Biochemist: The target is the peptidoglycan-associated lipoprotein Pal from Verrucomicrobiota.

Target sequence: MKVGPGEGPAAVPLAERSKRENMREDREAFKANTVYFDFDSAVVKKSEHSKIDKVASALKAQPTACVEIEGHCDERGTEEYNRALGERRALAVRDYLIQSGLAGDRIFTISYGEDKPAVPGHNEAAWAKNRRAEFILLLPK

Starting nanobody: EVQLVESGGGLVQTGDSLRLSCAASGSISSDDPYAWFRQAPGKQRELVARVLYTGFTKYADFAKVRFTISRDTAKQTVYLQMSSLRPEDTAVYYCAVKKRGQYYWGQGTQVTVSS

A model of the two together, with the target as the first chain:
Amino acid sequence: MKVGPGEGPAAVPLAERSKRENMREDREAFKANTVYFDFDSAVVKKSEHSKIDKVASALKAQPTACVEIEGHCDERGTEEYNRALGERRALAVRDYLIQSGLAGDRIFTISYGEDKPAVPGHNEAAWAKNRRAEFILLLPK
Amino acid sequence: EVQLVESGGGLVQTGDSLRLSCAASGSISSDDPYAWFRQAPGKQRELVARVLYTGFTKYADFAKVRFTISRDTAKQTVYLQMSSLRPEDTAVYYCAVKKRGQYYWGQGTQVTVSS
Repeated sequence: MKVGPGEGPAAVPLAERSKRENMREDREAFKANTVYFDFDSAVVKKSEHSKIDKVASALKAQPTACVEIEGHCDERGTEEYNRALGERRALAVRDYLIQSGLAGDRIFTISYGEDKPAVPGHNEAAWAKNRRAEFILLLPK
Repeated sequence: EVQLVESGGGLVQTGDSLRLSCAASGSISSDDPYAWFRQAPGKQRELVARVLYTGFTKYADFAKVRFTISRDTAKQTVYLQMSSLRPEDTAVYYCAVKKRGQYYWGQGTQVTVSS
């Protein structure tokens, strides 16, 4: 018998994955809008709101575009904990975009946990730059 | 498709050194992490070491003095240098790559350390 809900939820419906996988990525378009987080937090701070507002405005101006939000963590903690934290960070930013008027089906999320640091290092300067959510602009091919 | 092929395992004596190699191919991004795991008979598979594309490494406590993980990005190859081997290091060693939060495994290579 296959394991039930305790092993993990079913993946995102196939149609949504096909849509995301068929789009072109532009990692530079929103690079300046990267959202940073405090240690062990998925709270989108007020000081970060204007960055997300700019992303929302750009997406409203391009109705066929979508966005992927990548959640990231610094190295501290377990891989499993940081995957979950990265997911919460990406979802928090997604929720902000939805409240700003973006359709949810235009927003994809993924968590990389601690696996893809922006800056290597075992210090607060590196950790602060790694606690982040990045925006990837997705365009029709 | 990800393919991982381990090599370098074998029978060695206590105190010997051994270098494991793993050739990776297929749909692997240059920034995907690599790792070595091991599994002794009757035990759970456990992390030995991992390396990120930035060169950042993590080691299990038992490995951080005696083992060194490294990668050759040009060859898509990852290595595990093992020194001062002990009988308790006897295990199947697995190469792994982490794609989108999921580890993909090779078939493993047996390392047996005799006294």

Structural biologist: Nothing here comes from an assay; every structure and every effect on binding is a model's prediction.

Biochemist: Numbering each chain sequentially, binder Leu52 in CDR2 rests against Pal's Asp115 and Pro117. What's the likely effect of Leu52Lys?

Structural biologist: Likely a loss in binding, so the starting design remains our template, the best so far. No reliable pose emerges to explain why.

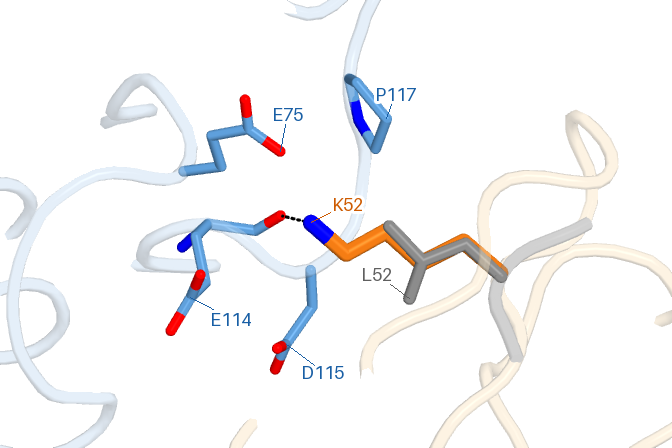
Leu52Lys, with the old side chain gray, the new one orange, and Pal's Glu75, Glu114, Asp115 and Pro117 blue. Only one of the repeated predictions is pictured each time, with dashes for its possible hydrogen bonds; some don't hold up in repeat predictions, and the text doesn't count them.

Biochemist: Binder Arg50 in CDR2 forms salt bridges with Pal's Glu79, Glu114 and Asp115. Should Arg50Gln bind worse than the template?

Structural biologist: Yes, it is predicted to, so Arg50 stays. The pose is uncertain, but neutral glutamine presumably cannot replace a positive charge in that acidic cluster.

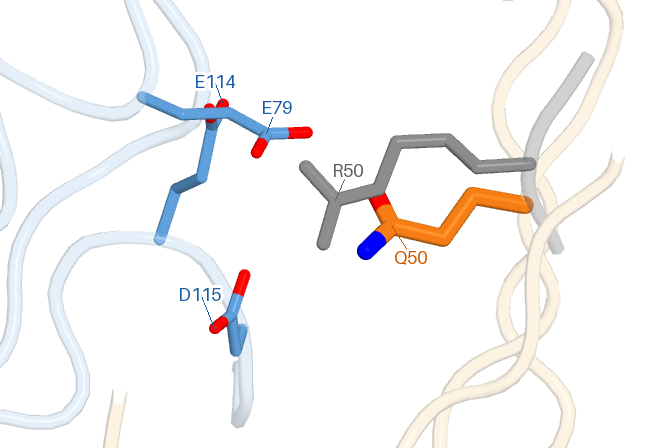
Arg50Gln beside Pal's Glu79, Glu114 and Asp115.

Biochemist: Back at binder Leu52, against Pal's Asp115 and Pro117, does Leu52Asp favour binding or disfavour it?

Structural biologist: It favours it in the model, and this design becomes the template. Asp52 touches only Pro117, while binder Lys58 gains contact with Pal's Glu75. Those contacts don't clearly explain the gain.

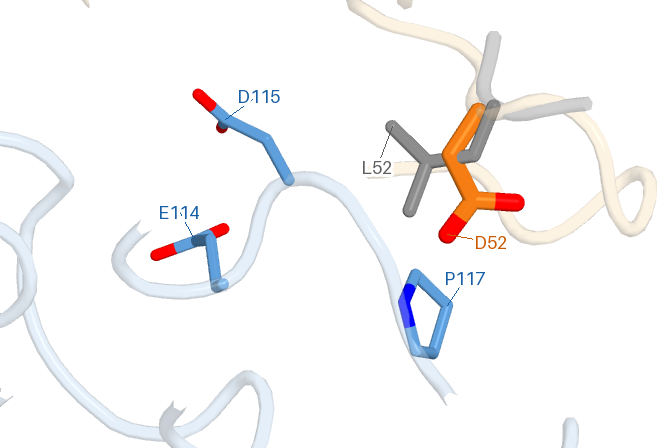
Leu52Asp beside Pal's Glu114, Asp115 and Pro117.

Biochemist: In the binder's CDR3, Arg100 touches Pal's Ile110 near Pal's Arg17, Gly101 grazes Pal's Asp115, and Gln102 has no lasting partner. Does Arg100Tyr/Gly101Asn/Gln102Glu bind more tightly than the template?

Structural biologist: Yes, it is predicted to, and all three swaps carry forward. The binder shifts, with Asn101 touching Pal's Arg83 and hydrogen-bonding to the backbone of Pal's Ser111. Tyr100 and Glu102 make no persistent contact. The new bond or reduced charge repulsion may help, but no swap can be credited alone.

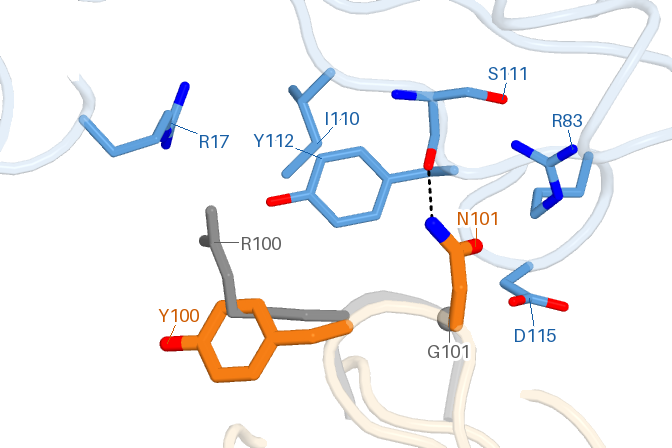
Arg100Tyr/Gly101Asn with Pal's Arg17, Arg83, Ile110, Ser111, Tyr112 and Asp115.

Biochemist: Binder Tyr53 in CDR2 touches Pal's Lys116 and Pro117, hydrogen-bonding to the latter's backbone, while binder Tyr100 is unengaged. Tyr53Trp/Tyr100Arg: good idea or bad for binding?

Structural biologist: Good idea; predicted affinity rises, making this the template. Trp53 keeps the Pro117 interactions, and Arg100 touches Pal's Ile110 and pairs with its Glu68, though near its Arg20. The pose moves, costing hydrogen bonds from binder Asp31 and Tyr103. The salt bridge or the larger ring may outweigh that.

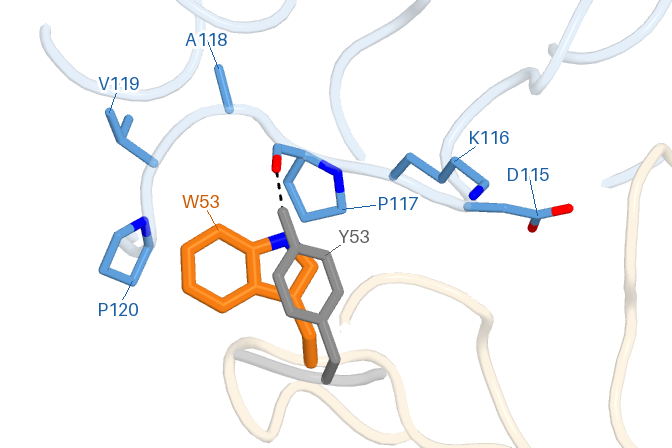
Tyr53Trp beside Pal's Asp115 through Pro120.

Biochemist: Binder Phe56 in CDR2 lies against Pal's Glu75 and His122. Which direction does binding move with Phe56Tyr?

Structural biologist: Nowhere; the prediction stays about flat, so Phe56 remains. Tyrosine touches the same residues, and its hydroxyl apparently adds little.

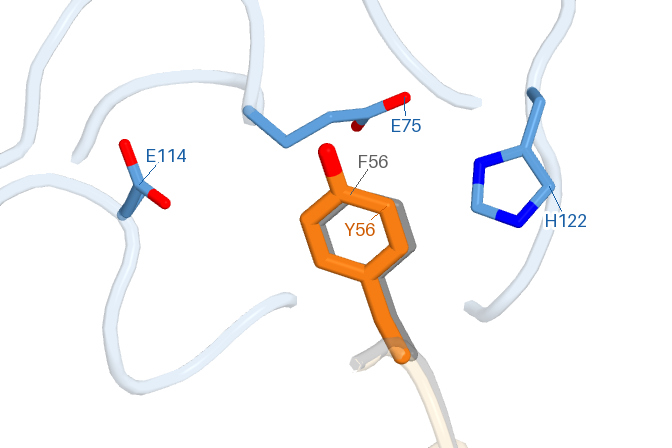
Phe56Tyr beside Pal's Glu75, Glu114 and His122.

Biochemist: Binder Asp52 touches Pal's Pro117. What's the likely effect of reverting it with Asp52Leu?

Structural biologist: Likely a large gain, giving a new template. Leu52 contacts both Asp115 and Pro117 of Pal, and binder Asn101 gains a hydrogen bond to Pal's Arg83 and contact with its Tyr112. Removing a negative charge near Asp115 sounds sensible, yet aspartate wins in the starting design. The preference probably depends on the intervening swaps and shifts in pose.

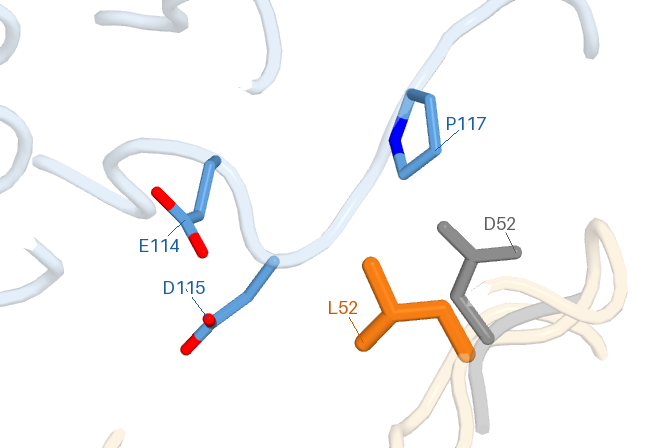
Asp52Leu beside Pal's Glu114, Asp115 and Pro117.

Biochemist: Binder Phe56 still meets Pal's Glu75 and His122. Should Phe56Tyr bind worse than this template?

Structural biologist: No, it is expected to bind about the same, and the template stands. Tyr56 adds contacts with Pal's Pro120 and Gly121, including a hydrogen bond to the Gly121 backbone, without evident benefit.

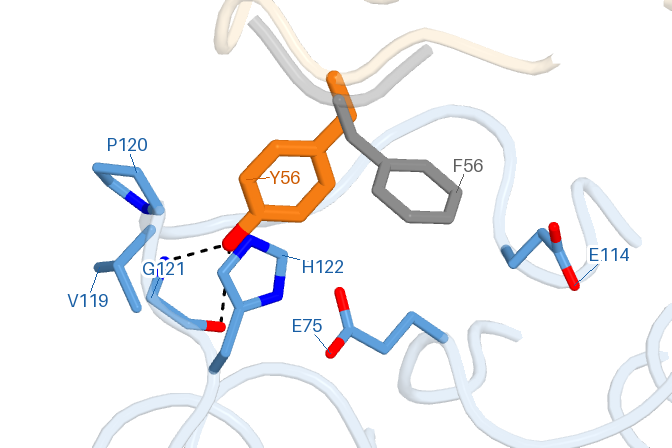
Phe56Tyr with Pal's Glu75, Glu114 and Val119 through His122.

Biochemist: Binder Asp31 in CDR1 forms a salt bridge with Pal's Lys116. Does Asp31Glu favour binding or disfavour it?

Structural biologist: The prediction disfavours it, so Asp31 stays. Glu31 only brushes Pal's Asp115 and Lys116, and binder Asn101 loses its links to Pal's Arg83 and Tyr112. With charge unchanged, the extra length probably spoils the salt bridge's geometry.

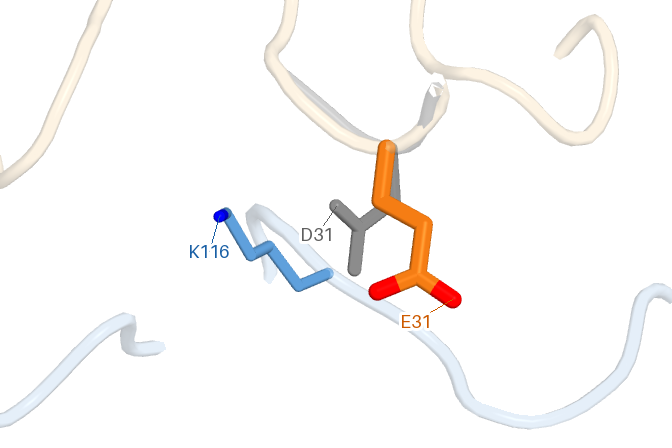
Asp31Glu beside Pal's Lys116.

Biochemist: Binder Thr54 in CDR2 sits against Pal's Pro117 and Pro120. Does Thr54Asp bind more tightly than the template?

Structural biologist: No; predicted binding is far weaker, and we keep Thr54. Asp54 retains only Pro120, binder Arg50 loses its salt bridge to Pal's Glu114, and binder Asn101 its bond to Pal's Arg83. A carboxylate probably suits these nonpolar rings poorly.

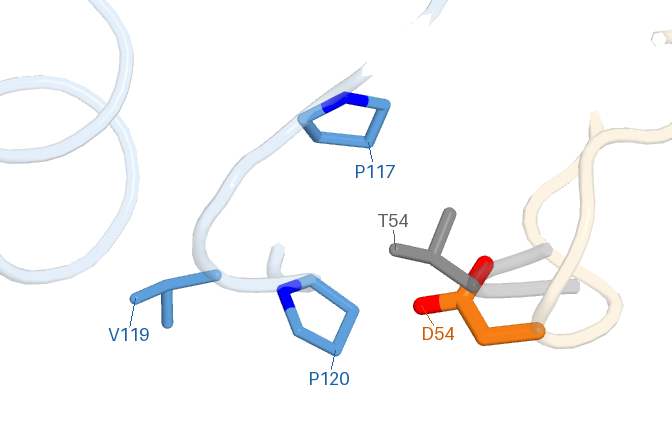
Thr54Asp beside Pal's Pro117, Val119 and Pro120.

Biochemist: Binder Asn101 hydrogen-bonds to Pal's Arg83 and the Ser111 backbone, and touches its Tyr112. Asn101Leu: good idea or bad?

Structural biologist: Bad idea; modelled binding drops, so Asn101 stays. Leucine lies against Pal's Ile110 and Tyr112, but that nonpolar contact apparently cannot replace the hydrogen bonds.

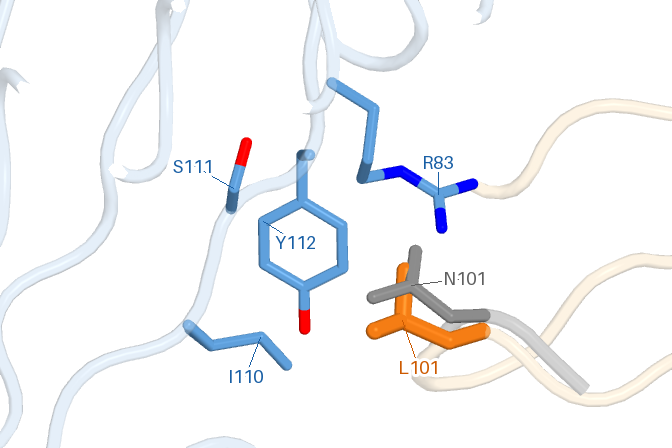
Asn101Leu beside Pal's Arg83, Ile110, Ser111 and Tyr112.

Biochemist: Binder Arg50 still pairs with Pal's Glu79, Glu114 and Asp115. Which direction does binding move with Arg50Pro?

Structural biologist: Sharply downward in the prediction, leaving the template unchanged. There is no dependable pose. Like glutamine, proline removes the charge, and it may also distort the binder's backbone.

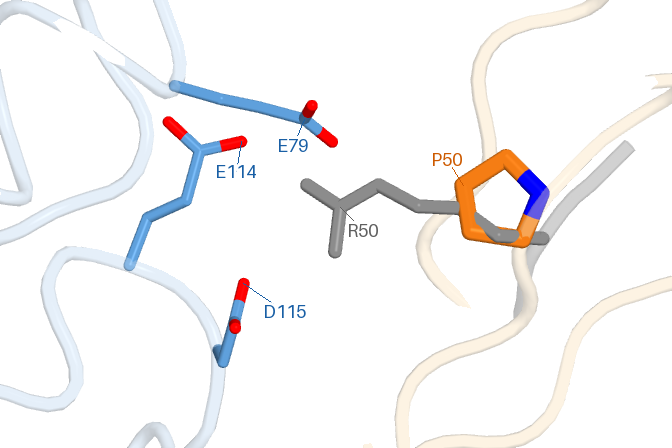
Arg50Pro laid onto the earlier design's pose, with Pal's Glu79, Glu114 and Asp115.

Biochemist: Binder Lys58 in CDR2 forms a salt bridge with Pal's Glu114. What's the likely effect of Lys58Arg?

Structural biologist: Likely a gain, and it joins the template. Arg58 keeps the bridge, lies against Pal's Thr78 and Glu114, and hydrogen-bonds to its backbone at Glu75 and Gly77. Binder Trp53 gains Pal's Pro120, while binder Phe56 loses Pal's His122 and binder Asn101 its bond to Pal's Arg83. Arginine's broad guanidinium group probably helps by reaching several partners at once.

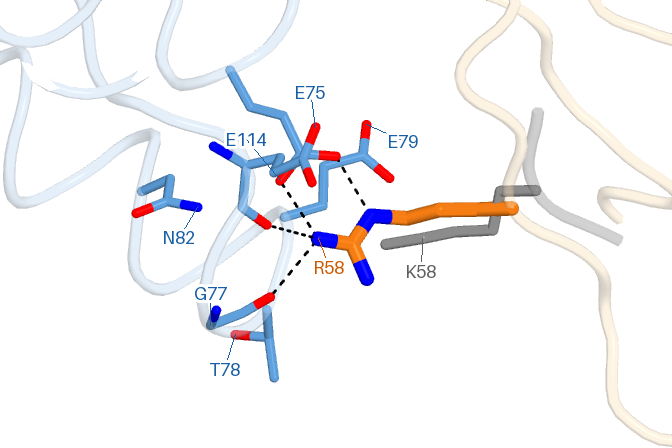
Lys58Arg with Pal's Glu75, Gly77, Thr78, Glu79, Asn82 and Glu114.

Biochemist: On the binder, Asp32 in CDR1 pairs with Pal's Lys116, Thr54 touches Pal's Pro117 and Pro120, and Phe56 meets Pal's Glu75. Should Asp32Leu/Thr54Phe/Phe56Trp bind worse than the template?

Structural biologist: Yes, far worse by prediction, so none is kept. The binder cannot be placed with confidence. A lost salt bridge or crowding by larger rings could be responsible, but the effects aren't separable.

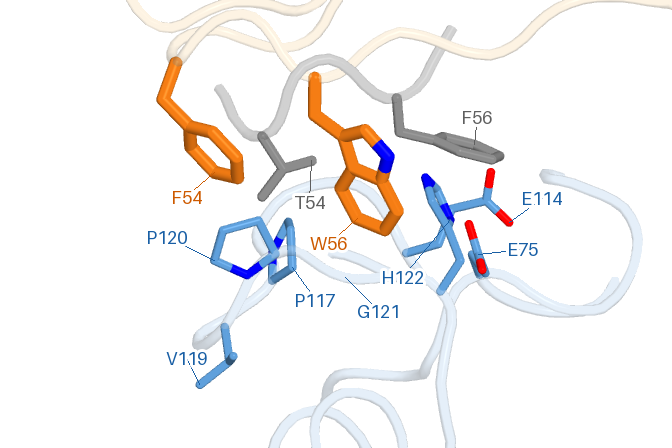
Thr54Phe/Phe56Trp with Pal's Glu75, Glu114, Pro117 and Val119 through His122.

Biochemist: Binder Leu52 touches Pal's Asp115 and Pro117, while binder Trp53 covers Pal's Pro117, Val119 and Pro120 and bonds to the Pro117 backbone. Does Leu52Tyr/Trp53Phe favour binding or disfavour it?

Structural biologist: It strongly disfavours it in the model, so the template stands. No trustworthy pose emerges. Tyrosine may crowd the site, and phenylalanine's ring cannot donate a hydrogen bond; either could matter.

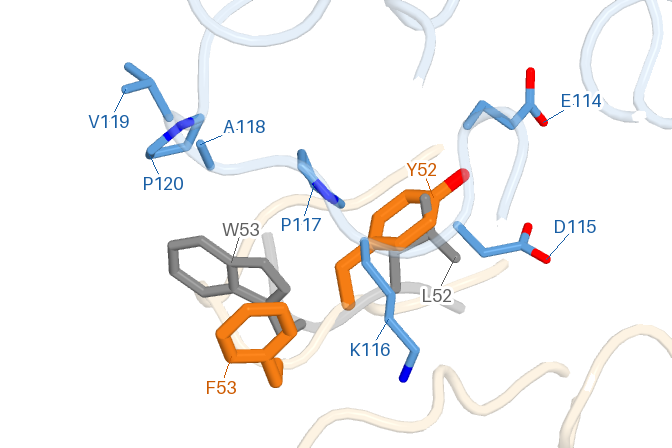
Leu52Tyr/Trp53Phe beside Pal's Glu114 through Pro120.

Biochemist: Which design is best overall?

Structural biologist: The one carrying Tyr53Trp/Lys58Arg/Gly101Asn/Gln102Glu, which is predicted to bind far better than the start and has a confidently modelled interface.

Its sequence: EVQLVESGGGLVQTGDSLRLSCAASGSISSDDPYAWFRQAPGKQRELVARVLWTGFTRYADFAKVRFTISRDTAKQTVYLQMSSLRPEDTAVYYCAVKKRNEYYWGQGTQVTVSS

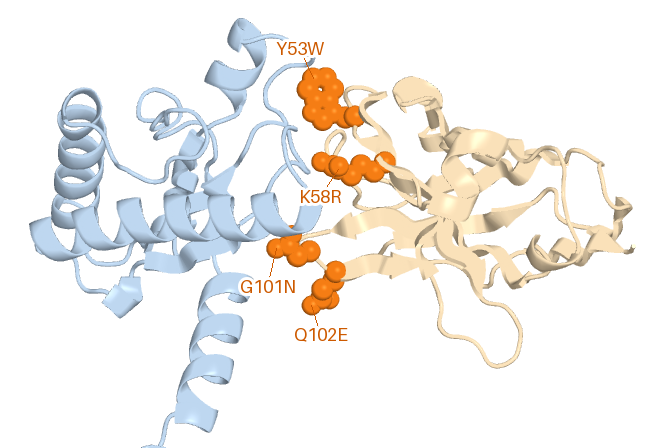
The final complex, with Pal pale blue, the binder pale orange, and side chains differing from the start as orange spheres.

Biochemist: What does this target want from a binder?

Structural biologist: The predictions favour positive charges facing Pal's Glu79, Glu114 and Asp115, supplied by binder Arg50, Arg58 and the untested Lys98. Pal's Lys116 takes the short acidic side chains of binder Asp31 and Asp32. Binder Leu52, Trp53 and Thr54 fit Pal's loop from Asp115 to Pro120, though the preference at 52 depends on context, and binder position 56 accepts phenylalanine or tyrosine. In CDR3, Asn101 offers a hydrogen bond to Pal's Ser111 backbone, and Arg100 pairs with Pal's Glu68, although its contribution is never isolated.

On the binder, the predictions argue against removing the charge at 50, lengthening the acid at 31, or placing lysine at 52, aspartate at 54 or leucine at 101. They also disfavour both combinations that put a new aromatic ring at 52 or 54.